Scientist: What surface does this nanobody cover on its target, the cellobiose-specific IIA component of a Carnobacteriaceae PTS system?

Colleague: A helical face with both hydrophobic and polar side chains. No binder here has been made or tested; structures and binding effects alike are predictions.

Scientist: The target is: MEDLETIIFDIIIHSGNARALAYDALEKARSGEYKEIDRLMNECKEEMTLAHNTQTKLVQDEVRGEDVKISLLLIHAQDQLMTSMTEQTLIQQMIEMQKEINTLRE

The starting nanobody, numbered sequentially rather than by an antibody scheme, is: QVQLVESGGGLVQPGGRLRLSCAASGFTLSDADTQWYRQSPGTERELVAAILGGIDLTDYGDSVKGRFTISRDNAKTTVYLEMNSLKPEDTATYYCSAIGDNKLYWGRGTQVTVSS

The predicted pose of the binder on its target:
Amino acid sequence: MEDLETIIFDIIIHSGNARALAYDALEKARSGEYKEIDRLMNECKEEMTLAHNTQTKLVQDEVRGEDVKISLLLIHAQDQLMTSMTEQTLIQQMIEMQKEINTLRE
Amino acid sequence: QVQLVESGGGLVQPGGRLRLSCAASGFTLSDADTQWYRQSPGTERELVAAILGGIDLTDYGDSVKGRFTISRDNAKTTVYLEMNSLKPEDTATYYCSAIGDNKLYWGRGTQVTVSS
């Protein structure tokens, strides 16, 4: 089993990357640079998958009987993962709304 | 204006050492999660090392653990990658990236070549 600190670190890093990519995609939607949106959101999904798979491995280890120590850092990692997933979903909706706004202003 | 500029790359023999620098301007690096990636032609970009903002927790990719060290000098707004015991497979373009204000910034990269 990987060191718990490494698992926590990976979740935090990949969740943060995913969040940043989603906000970049929203900025591209605001400026009308639609070609970049798909690339950025695909990269966001890839980062989110890495973070989620890492969390899933931790849960699988616990189910198999590994002792998983709860810490404030682990809770922080979980918070970053869940908030990033929520922001990704909301930003996806905001991108679609922004495209409609841009069309109305043409 | 946010900028990340890498420096310190070059040609080195196997077993050698290099120190890469990533200089930041336009945001507070002490609160920024900062990362080093590398990429060789024909391969996917690989996370090499990272340091979390605020608490300086560090971690490394498996292929470089024990050989590379990431550190931060907040007074100079610079993040370093000390590379020891370099191997030919460490040859790559090394990129610095950082997250500030929910934006992911990238440097332009610095080349490291390890060969006889």

How do they meet?

Colleague: The binder's CDR2 gathers around target F9, I12 and I13. Its Q35 and Y37 hydrogen-bond to target N17, and CDR3 lies along target G16, A20, L21 and Y23.

Scientist: True or false: the L104V variant is predicted to bind less tightly than the starting design.

Colleague: True, so the start remains the running best. Binder L104 rests against target L21, whereas the valine variant has no reliable pose. Valine may be too short to reach.

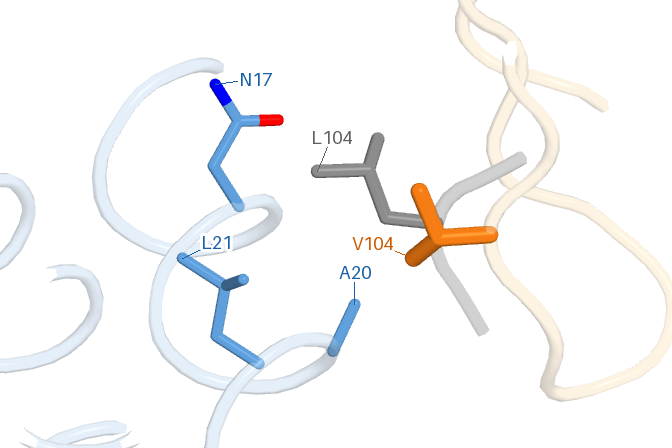
L104V laid onto the earlier pose near target N17, A20 and L21, with the old side chain gray, the new orange and target residues blue. Dashes in these pictures mark polar contacts in a single prediction; the description keeps to bonds found in a majority of the models.

Scientist: Does T58S reduce the predicted affinity?

Colleague: No, affinity seems to increase, and we keep it. Binder T58 grazes target F9, and serine grazes E5 too. Binder K103 gains contact with target D24, while binder A50 loses F9. These small shifts don't clearly explain the gain.

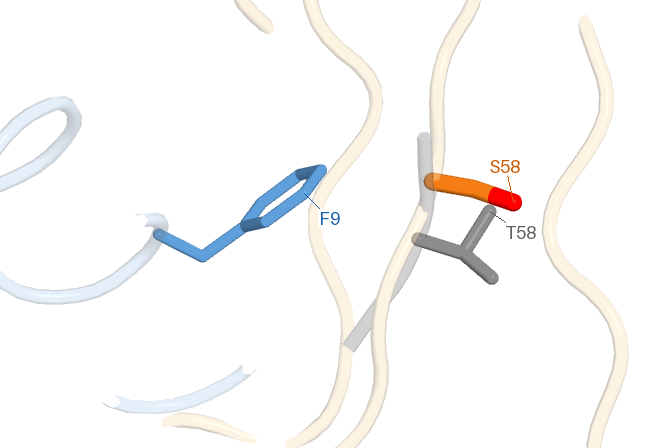
T58S beside target F9.

Scientist: Is the interaction likely to be reinforced by L52I, I55F and D59N together?

Colleague: Yes, likely reinforced, and all three carry forward. Binder I52 keeps leucine's contacts with target F9 and I12. F55 reaches target L73 and H76, where isoleucine had no steady partner. N59 stays on target F9, giving up a hydrogen bond to T6 but removing a negative charge near E5. Binder A50 regains F9 as binder L57 leaves it. The new aromatic contact may help, but this round cannot apportion credit.

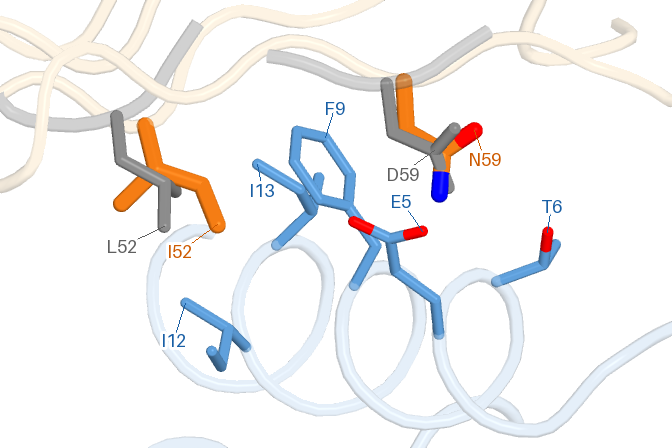
D59N and L52I with target E5, T6, F9, I12 and I13.

Scientist: Is the I52M variant predicted to be the better binder?

Colleague: No, predicted far worse, so isoleucine stays. Binder I52 nestles against target F9 and I12; with methionine, no pose is trustworthy. A longer, flexible chain may fit poorly despite being hydrophobic.

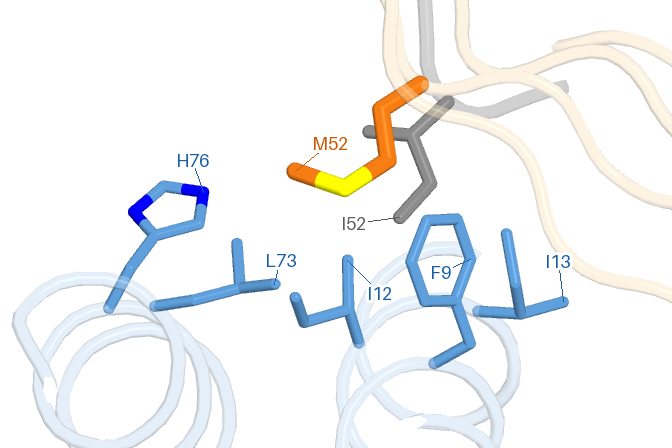
I52M near target F9, I12, I13, L73 and H76.

Scientist: How does G54K compare with the running best in predicted affinity?

Colleague: It outperforms it and takes its place. Binder G54 has no steady contact, and lysine only brushes target H76. That explains little, though replacing glycine might steady the loop.

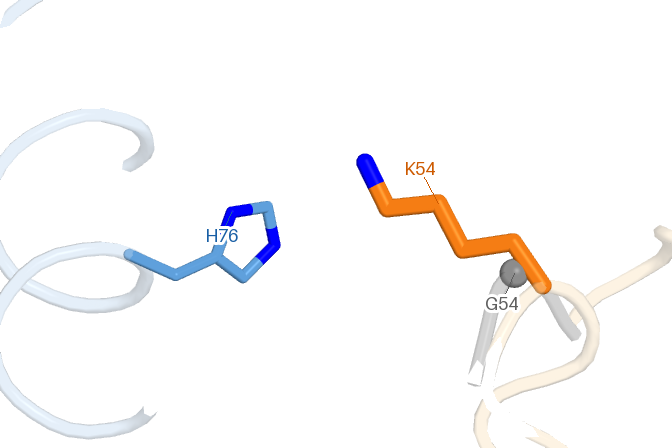
G54K beside target H76.

Scientist: Can you tell me whether L104E improves or worsens predicted binding?

Colleague: It worsens it greatly, and leucine stays. Binder L104 lies against target N17 and L21, while glutamate merely skims N17 and A20. Binder I99 also loses target A20, and binder K103 loses target D24. Together with valine, this suggests the site needs both reach and hydrophobicity.

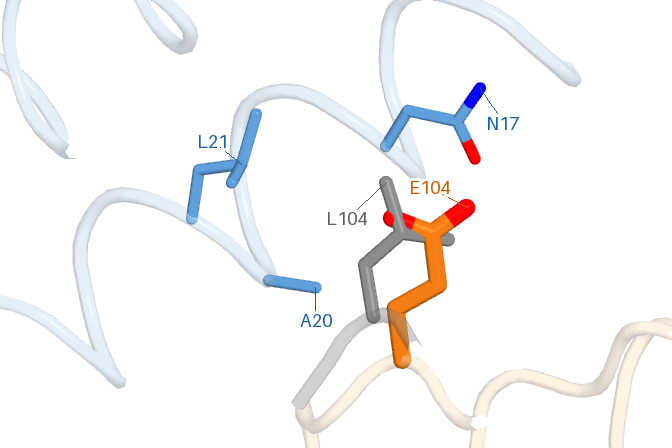
L104E with target N17, A20 and L21.

Scientist: True or false: combining K54G, N59D and I99R is predicted to loosen binding.

Colleague: True, by a wide margin, so none is kept. Binder G54 loses the light touch on target H76. D59 loses a hydrogen bond to target E5's backbone and brings negative charge near target D3. R99 adds hydrogen bonds to target N17 and I13's backbone, but binder L104 leaves target L21. This round alone cannot assign blame.

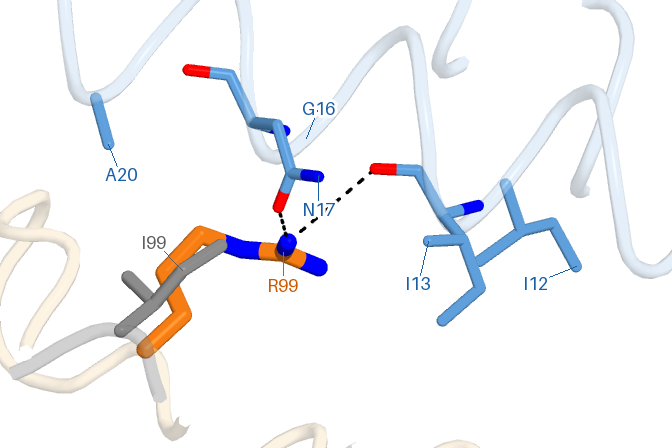
I99R with target I12, I13, G16, N17 and A20.

Scientist: Does N59D alone reduce the predicted affinity?

Colleague: No, affinity seems steady, and we retain asparagine. Both residues contact target F9. Aspartate trades the hydrogen bond to target E5's backbone for bonds to T6, which may offset repulsion from E5's side chain.

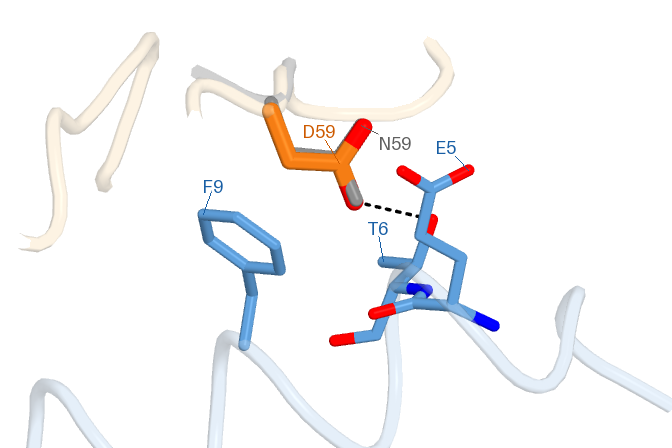
N59D with target E5, T6 and F9.

Scientist: Is the interaction likely to be reinforced by K54T?

Colleague: No, likely left as is, so lysine remains. Threonine drops the faint contact with target H76, and binder A50 loses target F9. Lysine's charge seems dispensable; simply not being glycine may be what counts.

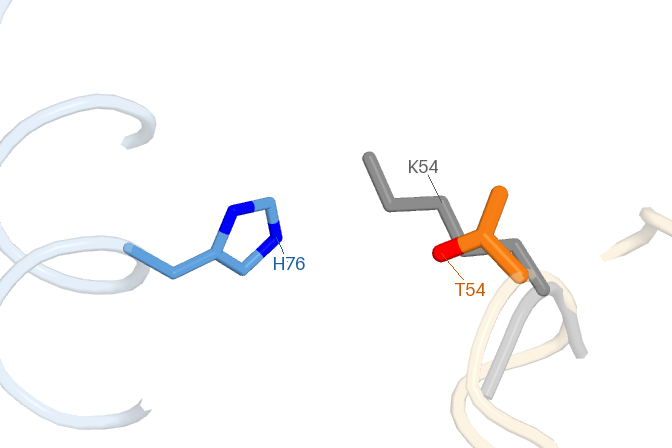
K54T near target H76.

Scientist: Is I99R alone predicted to make the better binder?

Colleague: No, predicted comparable, and it isn't adopted. Like isoleucine, arginine covers target G16 and A20. Its added hydrogen bonds to target N17 and I13's backbone may only repay the cost of shedding water. With N59D also neutral, the earlier triple's loss points to K54G or to the combination.

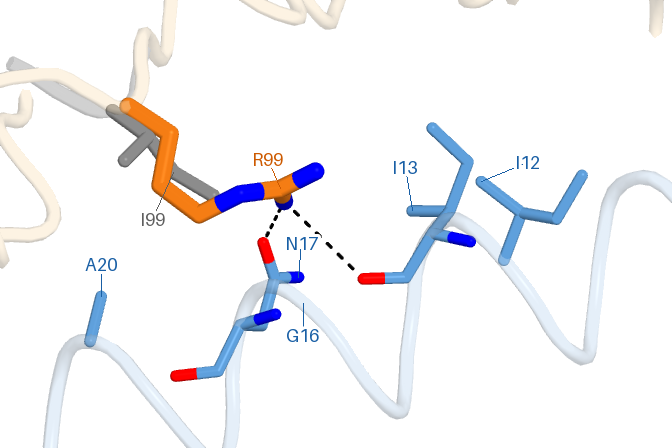
I99R with target I12, I13, G16, N17 and A20.

Scientist: How does a variant with S58P, N59S and N102D compare with the running best?

Colleague: Its predicted affinity falls short, so we drop all three. Binder P58 still grazes target F9, and D102 still meets target Y23. S59 keeps F9 but loses the hydrogen bond to target E5's backbone. That loss, proline's rigidity or the added charge could each contribute.

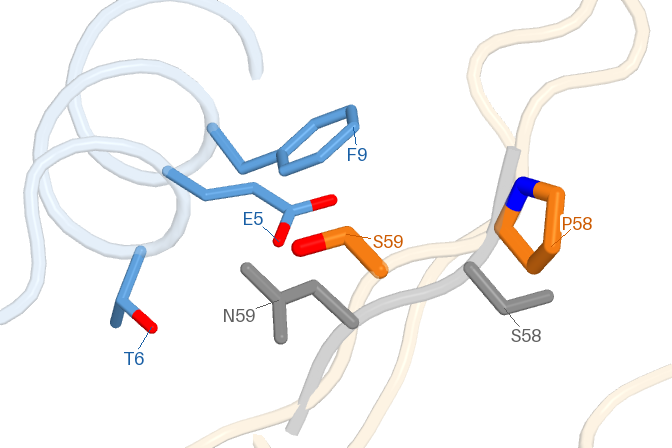
N59S and S58P with target E5, T6 and F9.

Scientist: Does A50V improve or worsen modelled binding?

Colleague: It worsens it, and alanine stays. Both contact target F9 and I13, but with valine, binder L104 loses target L21. Extra bulk here may shift the binder enough to disturb CDR3.

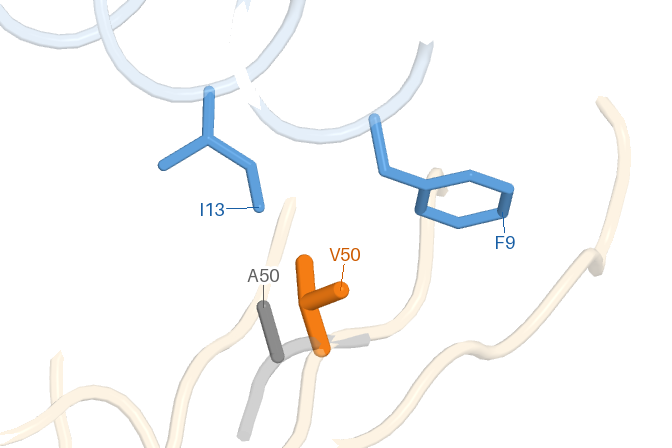
A50V against target F9 and I13.

Scientist: True or false: the I52S variant is expected to bind less tightly than the running best.

Colleague: True, far less tightly, so it is discarded. Binder I52 covers target F9 and I12, while the serine variant finds no dependable pose. Serine is small and polar; given methionine's result too, shape probably matters alongside hydrophobicity.

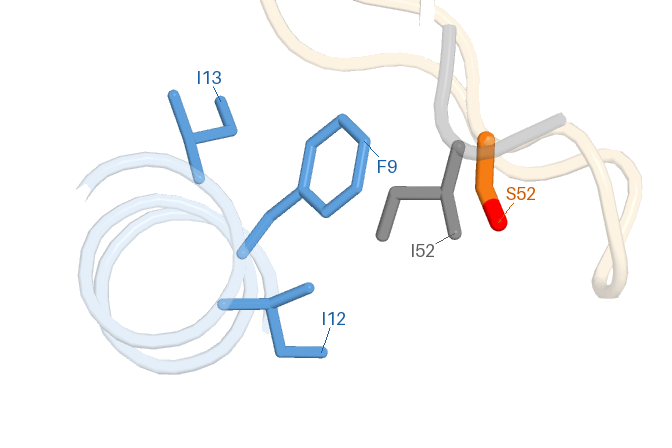
I52S near target F9, I12 and I13.

Scientist: Does I99P reduce the predicted affinity?

Colleague: No, affinity seems to increase, making this the running best. Proline keeps target G16 and releases A20. Binder D33 now meets target I13, and binder N102 forms a backbone-to-backbone hydrogen bond with target D24. Binder K103 escapes the like charge of target K28, though binder K65 loses a salt bridge to target D3. Proline may hold CDR3 in a favorable shape.

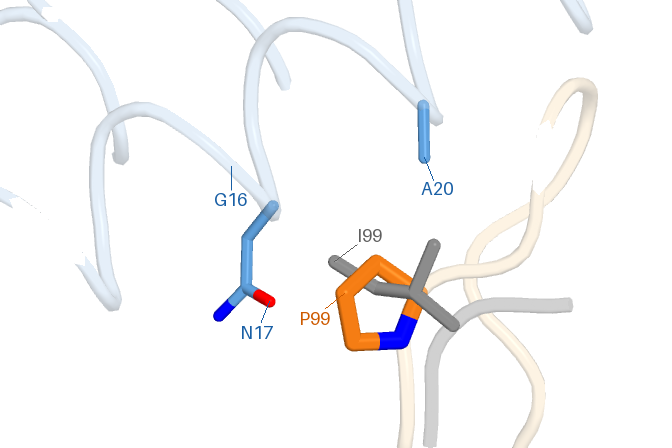
I99P with target G16, N17 and A20.

Scientist: Is the interaction likely to be reinforced by A50L, F55Q and N102F together?

Colleague: No, likely badly undermined, and none carries forward. Binder L50 still meets target F9 and I13, and F102 preserves the contacts with target Y23 and D24. But Q55 loses phenylalanine's hold on target L73 and H76, and binder Y37 loses its hydrogen bond to target N17. Crowding and the missing ring are plausible causes, but neither is isolated.

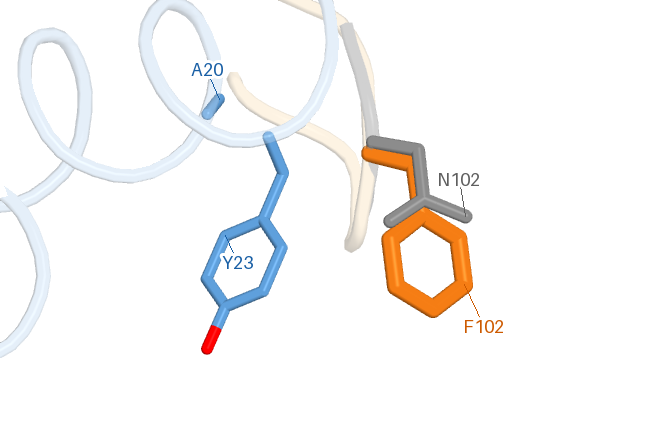
N102F with target A20 and Y23.

Scientist: Is the D101N variant predicted to be the better binder?

Colleague: No, predicted comparable, so aspartate stays. Binder D101 only skims target R19, A20 and Y23, and asparagine skims just Y23. The position seems peripheral.

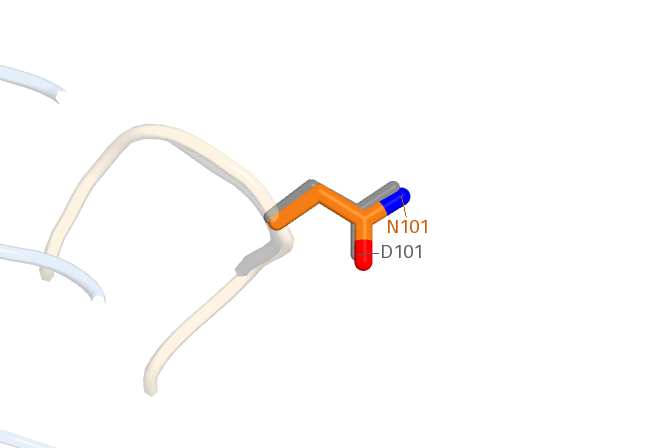
D101N, with no target residue close enough to be drawn.

Scientist: Which design is best overall?

Colleague: The one carrying L52I, G54K, I55F, T58S, D59N and I99P. It is predicted to bind far better than the start, with a confidently modelled interface.

Its sequence is: QVQLVESGGGLVQPGGRLRLSCAASGFTLSDADTQWYRQSPGTERELVAAIIGKFDLSNYGDSVKGRFTISRDNAKTTVYLEMNSLKPEDTATYYCSAPGDNKLYWGRGTQVTVSS

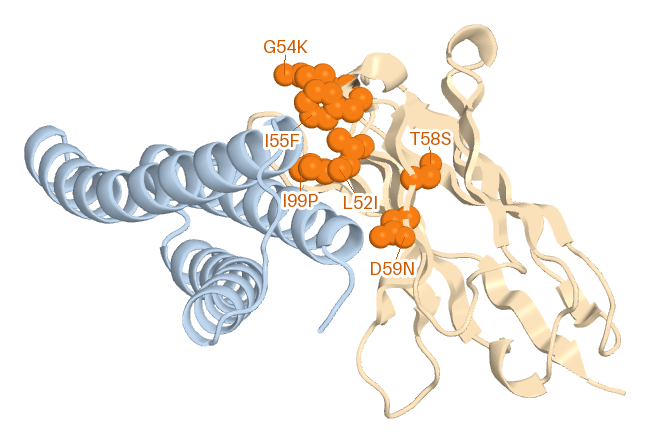
The final complex, with the target pale blue, the binder pale orange and side chains that differ from the start as orange spheres.

Scientist: What does this target want from a binder?

Colleague: The predictions favor closely fitted hydrophobic packing on target F9, I12 and I13, with small alanine at binder 50 and a branched chain such as isoleucine at 52. They favor leucine at binder 104 against target L21, proline at 99 over target G16, serine at 58 and something other than glycine at 54. The best design also sets binder F55 against target L73 and H76, and hydrogen-bonds binder Q35 and Y37 to target N17, though these were never varied alone. Binder 59 and 101 accept asparagine or aspartate.

The predictions argue against added bulk at binder 50, methionine or serine at 52, and a shorter or acidic side chain at 104. Extra hydrogen bonds, as with arginine at 99, need not improve predicted binding.